A methionine sits on a helix in this site, right beside a phenylalanine, offering a binder a greasy spot to grip. The target is an EssD-like domain-containing protein (type VII secretion system) from an unclassified Flavobacterium, and the binder is a nanobody. Every structure and binding effect here is a computed estimate that still needs testing at the bench.

Target sequence: MKKIFYFLFFLISVAMNAQNEPYDFSDLDTREKVISKAKTSSALQRNLLISEEFNGKDEFMNIVYITKEAAEKKLKIEERIIESLNQGKELSIQINPIYKGKSFVPEKIIIQISGDENFTEEILVW

Starting nanobody: DVQLVESGGGLVQPGGSLRLSCAASESIFSVYMSAWYRQGPGEQRELVAVILSPDPIDYADSVKGRFTISRDNAKNMVYLLMSNLRPEDTAVYYCNRGFFDPWGQGTQVTVSS

Folding the sequences together gives this model.
Amino acid sequence: MKKIFYFLFFLISVAMNAQNEPYDFSDLDTREKVISKAKTSSALQRNLLISEEFNGKDEFMNIVYITKEAAEKKLKIEERIIESLNQGKELSIQINPIYKGKSFVPEKIIIQISGDENFTEEILVW
Amino acid sequence: DVQLVESGGGLVQPGGSLRLSCAASESIFSVYMSAWYRQGPGEQRELVAVILSPDPIDYADSVKGRFTISRDNAKNMVYLLMSNLRPEDTAVYYCNRGFFDPWGQGTQVTVSS
Repeated sequence: MKKIFYFLFFLISVAMNAQNEPYDFSDLDTREKVISKAKTSSALQRNLLISEEFNGKDEFMNIVYITKEAAEKKLKIEERIIESLNQGKELSIQINPIYKGKSFVPEKIIIQISGDENFTEEILVW
Repeated sequence: DVQLVESGGGLVQPGGSLRLSCAASESIFSVYMSAWYRQGPGEQRELVAVILSPDPIDYADSVKGRFTISRDNAKNMVYLLMSNLRPEDTAVYYCNRGFFDPWGQGTQVTVSS
């Protein structure tokens, strides 16, 4: 009982600390550093700012590097937009990354929808 | 849709300088990226310089220390100051600010020995 209780308490504490540690990408102040970080770490992944579902192309101008969590949130928002478009709604879609300091990793991505639906989503990256 | 107009090219001697300008045909209130590309005869278009909003700047290795990208948000202008020009810098130069912007006609830079 006491031995198992201490072990379980320790595991919860470690898990909570890992989940709450913020990302810091401030030292990634060139494209090469960001690309290298994405190749050597799971902290960043390559993402198309305008996804293929919206006819986005795999080209330099359309590439951002963001966290897995940010990419998953972006995907969920895009699926909502696609469902609305499939229902015949007319939408104007703007997707803007906002950078912080000299880092080539966006601080956040702003998705603005107007037309038959009107909303703004903010996706925090770091 | 936004049209981009490049200007400021010309014929210059090696070691010379030029300032390229990129004007938007319509008012733009937000631009997350502006970039300069160049394309030499028979070559693919290559990235030369990029400026992200609000501050990050990067350059191709071949132009670092010689070229400076800048912008004036109030005028919707992007600039490329080219110094110490070399014959290999001869190309048509294009600006672009995002995936949806069509390419302009560009501005010719010729560095002749």

Numbering runs sequentially along each chain, with no antibody scheme. That methionine is the target's M61, and its neighbour is F60. Swaps are always in the nanobody, and each mutant is built on and compared with the reference, the best design so far.

## Mutant 1: positions 54, 58 and 98

Q: In CDR2, P54 rests on target Y99, while D58 touches target T30 and F104 and hydrogen-bonds to the R31 backbone. In CDR3, G98 grazes target M61. Does P54→F/D58→Y/G98→L favour binding or disfavour it?

A: Disfavours it, by prediction. No convincing bound arrangement emerges. All three swaps add bulk, so crowding is plausible, but none can be singled out.

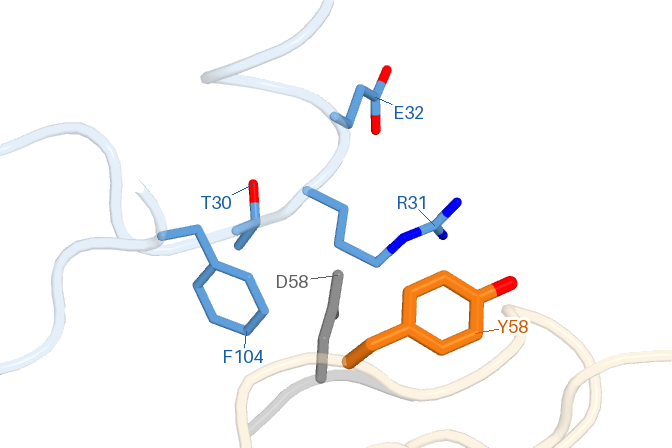
D58→Y overlaid on the earlier pose near target T30, R31, E32 and F104, with the old side chain gray, the new one orange and target residues blue. Throughout, dashed lines are the polar contacts of just the one model drawn; a bond that most other predictions lack is treated as absent in the text.

## Mutant 2: methionine at 54

Q: If P54→M alone were made, replacing the ring that lies against target Y99, would binding suffer?

A: Yes, it is predicted to suffer. The complex becomes uncertain. Proline restricts the backbone, and flexible methionine may let CDR2 lose its shape.

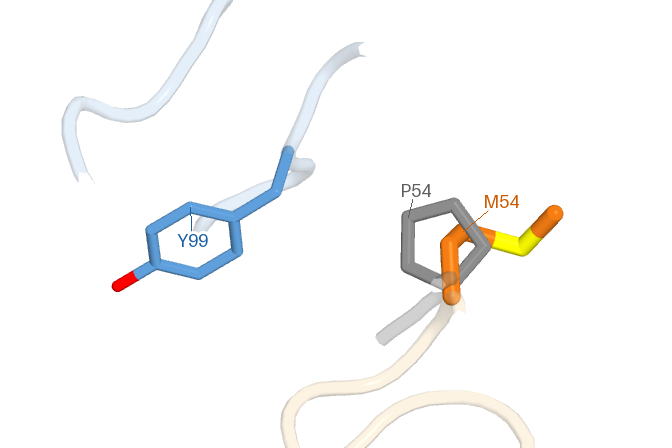
P54→M overlaid on the earlier pose beside target Y99.

## Mutant 3: valine at 32

Q: Y32, in CDR1, contacts target L49 and P97 and hydrogen-bonds to the M61 backbone. Would you estimate that Y32→V improves, impairs or maintains binding?

A: Likely impairs, as modelled. The nanobody has no reliable placement. Valine is short and has no hydroxyl, so it probably cannot replace tyrosine's reach or its hydrogen bond.

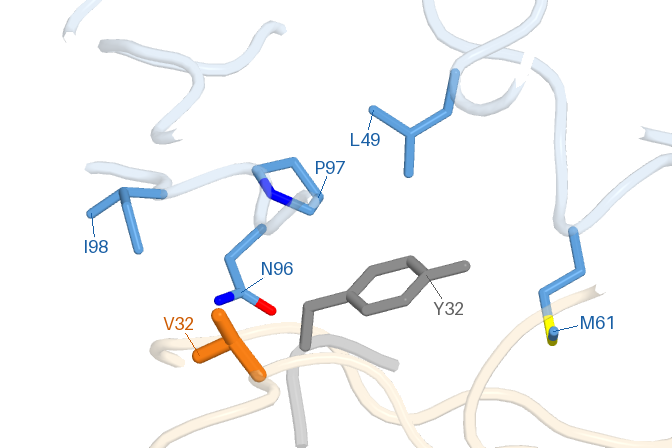
Y32→V with target L49, M61, N96, P97 and I98.

## Mutant 4: positions 32, 33 and 53

Q: Next to Y32, M33 lies against target F60 and M61. In CDR2, S53 shares a backbone hydrogen bond with target Y99. How does Y32→M/M33→P/S53→T change affinity?

A: Predicted affinity stays about the same, so the reference stands. M32 only brushes target N96, P33 only brushes target M61, and T53 keeps the backbone bond. D58 also loses target T30, and framework W103 loses target M61. The contacts do not explain why these losses cost so little.

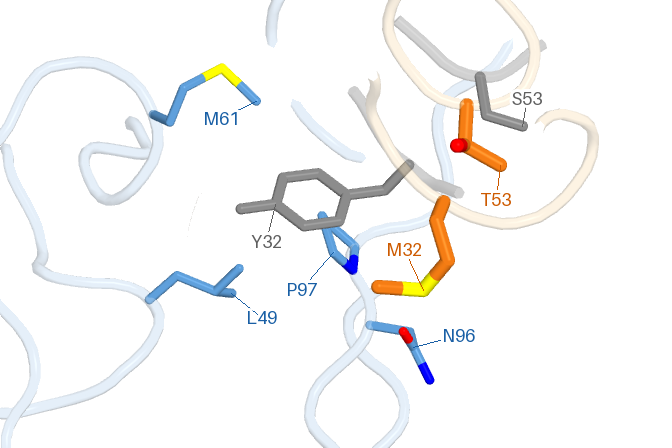
Y32→M/S53→T, with target L49, M61, N96 and P97 drawn.

## Mutant 5: methionine at 32

Q: Does Y32→M on its own, removing the tyrosine that touches target L49, P97 and M61, favour binding or disfavour it?

A: The prediction disfavours it. No dependable pose remains. Like valine, methionine cannot supply tyrosine's hydroxyl. The comparison with mutant 4 suggests that M33→P, S53→T or both compensated there.

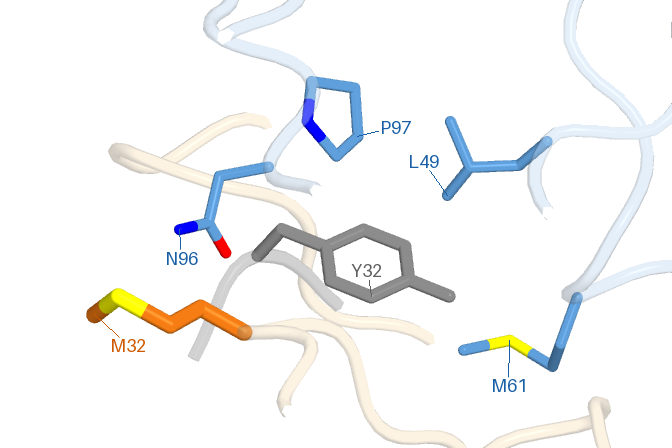
Y32→M with target L49, M61, N96 and P97.

## Mutant 6: positions 53, 55 and 56

Q: In CDR2, S53 bonds to the target's Y99 backbone, D55 skims target G101, and P56 contacts target Y99, K102, S103 and F104. If S53→T/D55→E/P56→A were made, would binding suffer?

A: No, predicted binding actually improves, and this becomes the reference. The pose shifts. T53 sits against target Y99 and K100 and hydrogen-bonds to the G101 backbone, E55 reaches target K102, and A56 touches target K102 and F104. The longer acid may suit that lysine, though the credit belongs to the three swaps together.

Elsewhere, Y32 gives up its earlier contacts, including the hydrogen bond, for target N96. The nanobody's F99 picks up target L49 and P97.

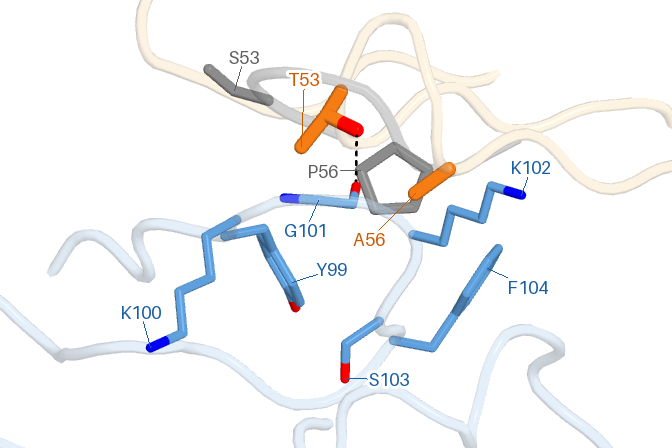
P56→A/S53→T along the target loop from Y99 to F104.

## Mutant 7: position 32 in the shifted pose

Q: Y32 now rests only on target N96. Should Y32→M improve, impair or maintain binding here?

A: Likely maintains predicted binding, and the reference is unchanged. M32 makes faint contact with target N96, while M33 gains target M61. With its hydrogen bond already gone, tyrosine presumably has less to lose.

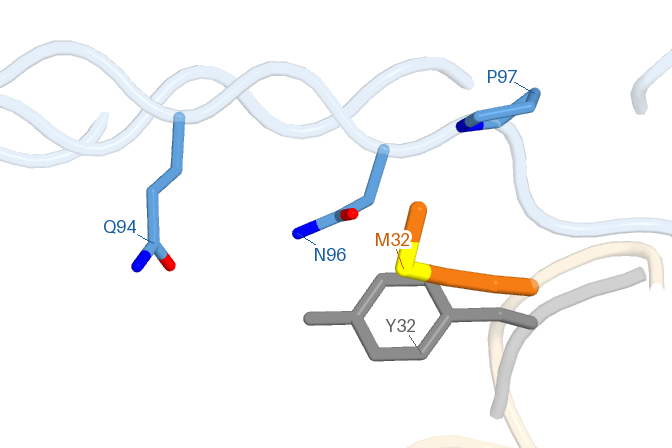
Y32→M near target Q94, N96 and P97.

## Mutant 8: threonine at 98

Q: G98 in CDR3 hardly reaches target M61. How does G98→T change affinity?

A: It probably leaves computed affinity unchanged, so glycine stays. T98 meets target N96. There seems to be room for a small side chain, but little reward for adding one.

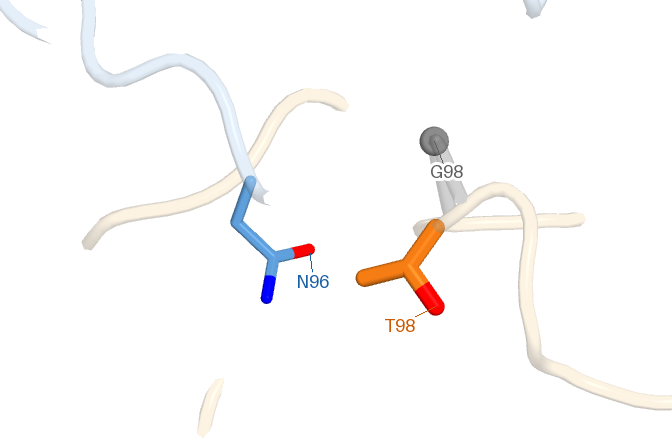
G98→T beside target N96, with the old binder overlaid on the new pose.

## Mutant 9: tryptophan at 53

Q: T53 touches target Y99 and K100 and bonds to the G101 backbone. Does T53→W favour binding or disfavour it?

A: Strongly disfavours it, in the prediction. No credible complex forms. This position lies close against the target's loop, where a large indole probably cannot fit or reproduce threonine's hydrogen bond.

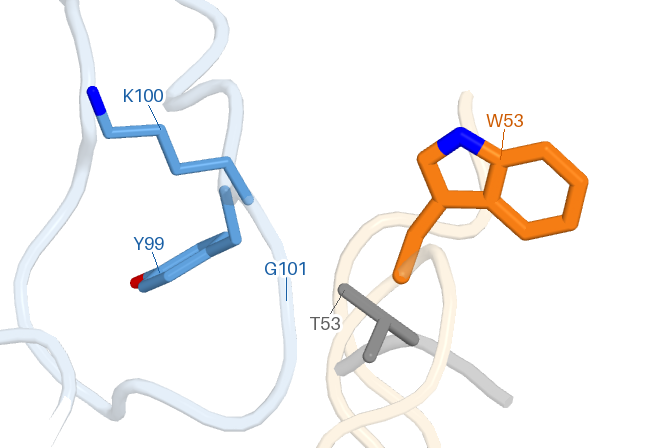
T53→W with target Y99, K100 and G101.

## Mutant 10: positions 56, 99 and 101

Q: A56 touches target K102 and F104. In CDR3, F99 contacts target L49 and P97, and D101 has no lasting partner. If A56→L/F99→Y/D101→S were made, would binding suffer?

A: Yes, modelled binding suffers. L56 spreads over target Y99, K102, S103 and F104. The nanobody's new Y99 touches target I50, G56, K57, M61 and N62 and bonds to the K57 backbone, while S101 stays unengaged.

However, T53 loses its contacts with target Y99 and K100 and its bond to G101. That loss may outweigh the gains, though we cannot tell which swap causes it.

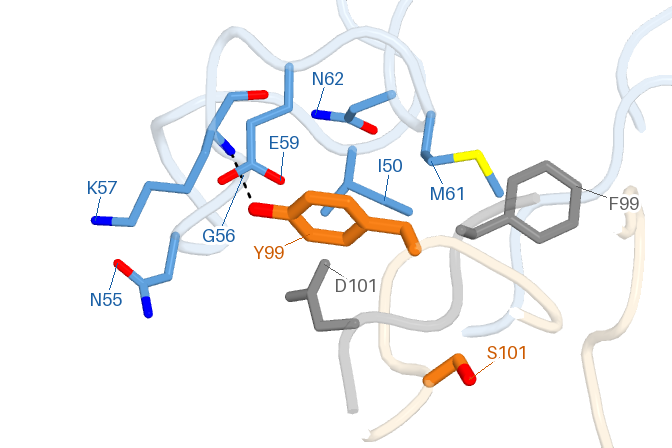
F99→Y/D101→S near target I50, G56, K57, M61 and N62.

## Mutant 11: aspartate at 31

Q: V31, in CDR1, only just reaches target P97 and I98. What is your estimate for V31→D: does it improve, impair or maintain binding?

A: Likely improves, by computation, and D31 joins the reference. It settles against target I98, while the nanobody's F99 loses target P97. An acid is not an obvious partner for isoleucine, so the gain may come from how CDR1 sits against the target's strand.

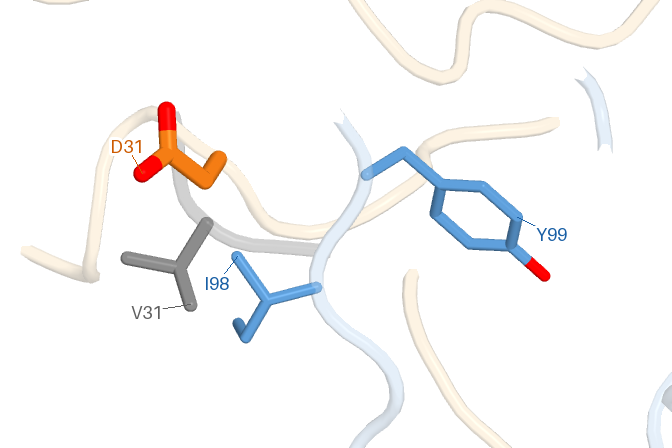
V31→D beside target I98 and Y99.

## Mutant 12: phenylalanine at 53

Q: T53 still holds target Y99, K100 and the G101 backbone. How does T53→F change affinity?

A: It lowers predicted affinity sharply. As with tryptophan, the pose is no longer trustworthy. Serine and threonine both fit here, so the position appears to need something small and polar.

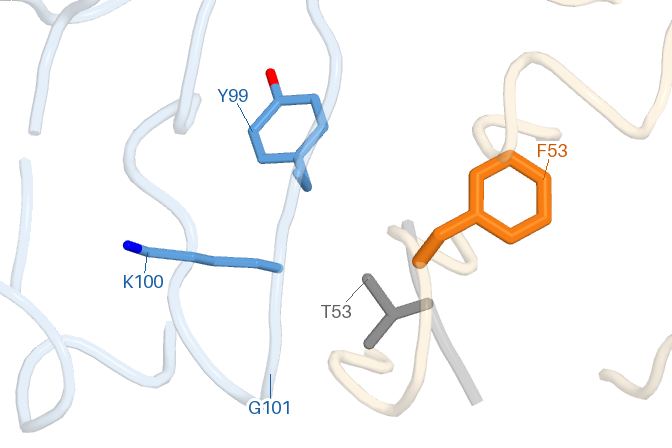
T53→F overlaid on the earlier pose near target Y99, K100 and G101.

## Mutant 13: phenylalanine at 58

Q: D58 lies against target F104. Does D58→F favour binding or disfavour it?

A: It is predicted to disfavour it heavily. No well-defined complex appears. Pairing two rings sounds attractive, but the target's T30 and R31 make this corner polar, and a ring may also be too large. Mutant 1, which included tyrosine here, fits that reading.

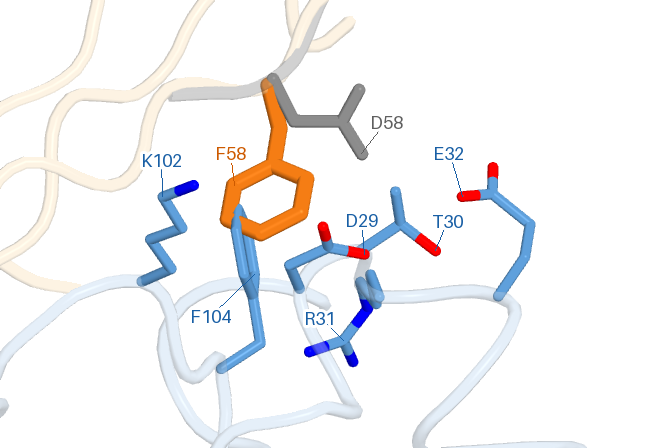
D58→F overlaid on the earlier pose near target T30, R31, K102 and F104.

## Mutant 14: leucine at 99

Q: In the current reference, the nanobody's F99 contacts target I50, M61 and N62. If F99→L were made, would binding suffer?

A: No, it is expected to hold steady, and the reference stays. L99 keeps those partners and adds target L49, while the neighbouring F100 gains target I95. This largely hydrophobic patch seems not to require an aromatic ring.

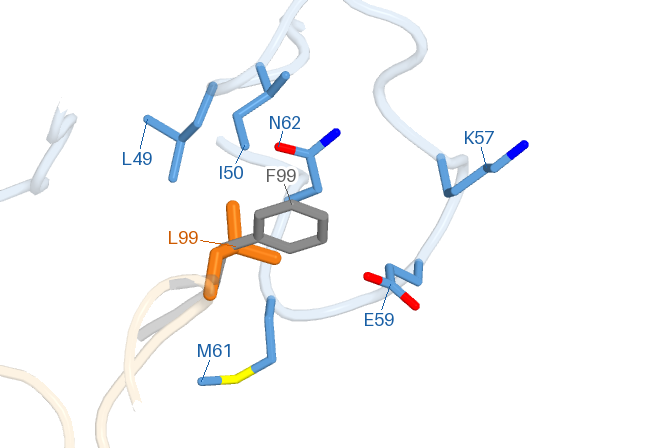
F99→L with target L49, I50, M61 and N62.

## Mutant 15: proline at 99

Q: Take the same F99, against target I50, M61 and N62. Would you expect F99→P to improve, impair or maintain binding?

A: Likely improves predicted binding, and P99 is carried forward. It touches target L49, I50, M61 and N62, just as leucine did. Farther away, framework Y37 gains target F60, V50 gains target F104, and D58 gains target T30. A compact, rigid proline may shape CDR3 so that the rest of the nanobody sits closer.

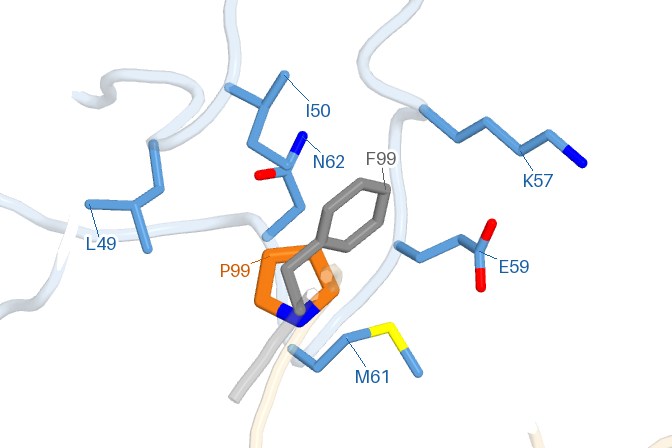
F99→P with target L49, I50, M61 and N62.

## Mutant 16: position 32 with D31 and P99

Q: Y32 still leans on target N96, but the reference now carries D31 and P99. How does Y32→M change affinity?

A: Probably raises it, as modelled, giving a new reference. M32 contacts both target N96 and I98, and D31 also firms up against I98. The flexible chain may now be placed to follow the target's strand. The same swap was harmful alone in the starting design and neutral after the pose shifted, so its value depends on context.

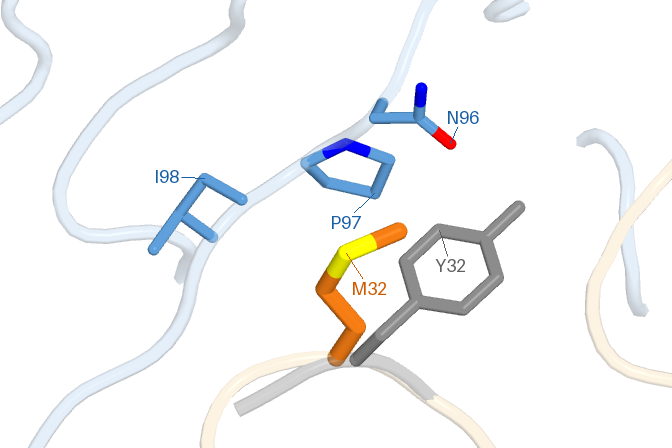
Y32→M with target N96, P97 and I98.

## Mutant 17: isoleucine at 99

Q: P99 sits among target L49, I50, M61 and N62. Does P99→I favour binding or disfavour it?

A: Disfavours it by a wide margin, in the prediction. I99 touches the same four residues, and the nanobody's N96 even gains target M61, so contacts do not explain the drop. Isoleucine removes proline's constraint and branches close to the backbone, which phenylalanine and leucine do not. Either difference could distort CDR3.

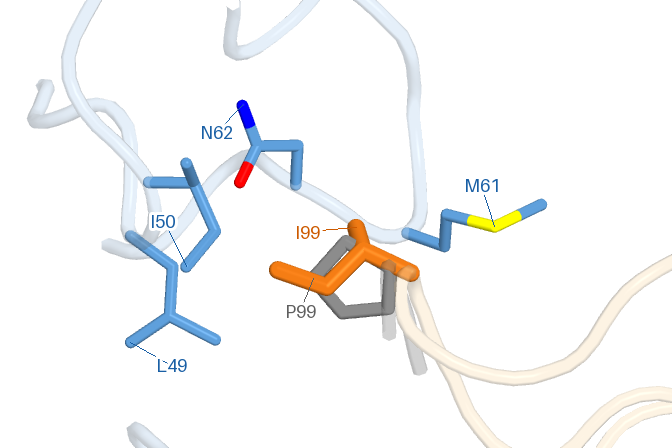
P99→I with target L49, I50, M61 and N62.

## What this target wants

The best design is mutant 16, carrying V31→D/Y32→M/S53→T/D55→E/P56→A/F99→P. Its predicted binding is far better than the starting design's, and its interface is modelled with confidence.

Final nanobody: DVQLVESGGGLVQPGGSLRLSCAASESIFSDMMSAWYRQGPGEQRELVAVILTPEAIDYADSVKGRFTISRDNAKNMVYLLMSNLRPEDTAVYYCNRGPFDPWGQGTQVTVSS

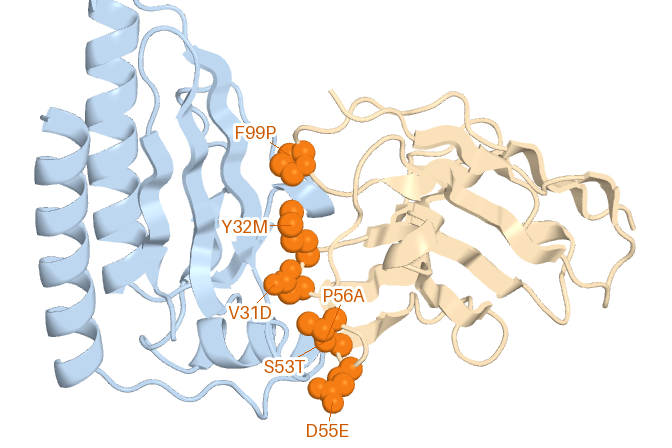
The whole final complex, with the target pale blue, the nanobody pale orange and side chains that differ from the start as orange spheres.

The predictions favour hydrophobic cover for the target's F60 and M61, supplied by the nanobody's M33, Y37, L47, V50 and W103. Beside them, proline is the preferred residue at CDR3 position 99, meeting target L49, I50, M61 and N62. The nanobody's F100 extends that cover to target I93, Q94 and I95.

Along the target's strand, the predictions favour D31 and, in this setting, a flexible M32. Both touch target I98, and D31 shares a backbone hydrogen bond with target Y99.

Against the target's loop from Y99 to F104, they favour a hydrophobic L52, a small polar T53 bonded to the G101 backbone, and a retained P54. E55 and A56 face target K102, though they were only tested together with T53. Position 58 is best left as aspartate, which touches target F104 and bonds to the R31 backbone.

The predictions argue against aromatic rings at nanobody positions 53 and 58, methionine at 54 and isoleucine at 99. They also discourage swapping Y32 alone while it still holds its hydrogen bond. Extra contacts do not reliably help here, and the modelled gains seem to come from side chains that let the loops fit the target.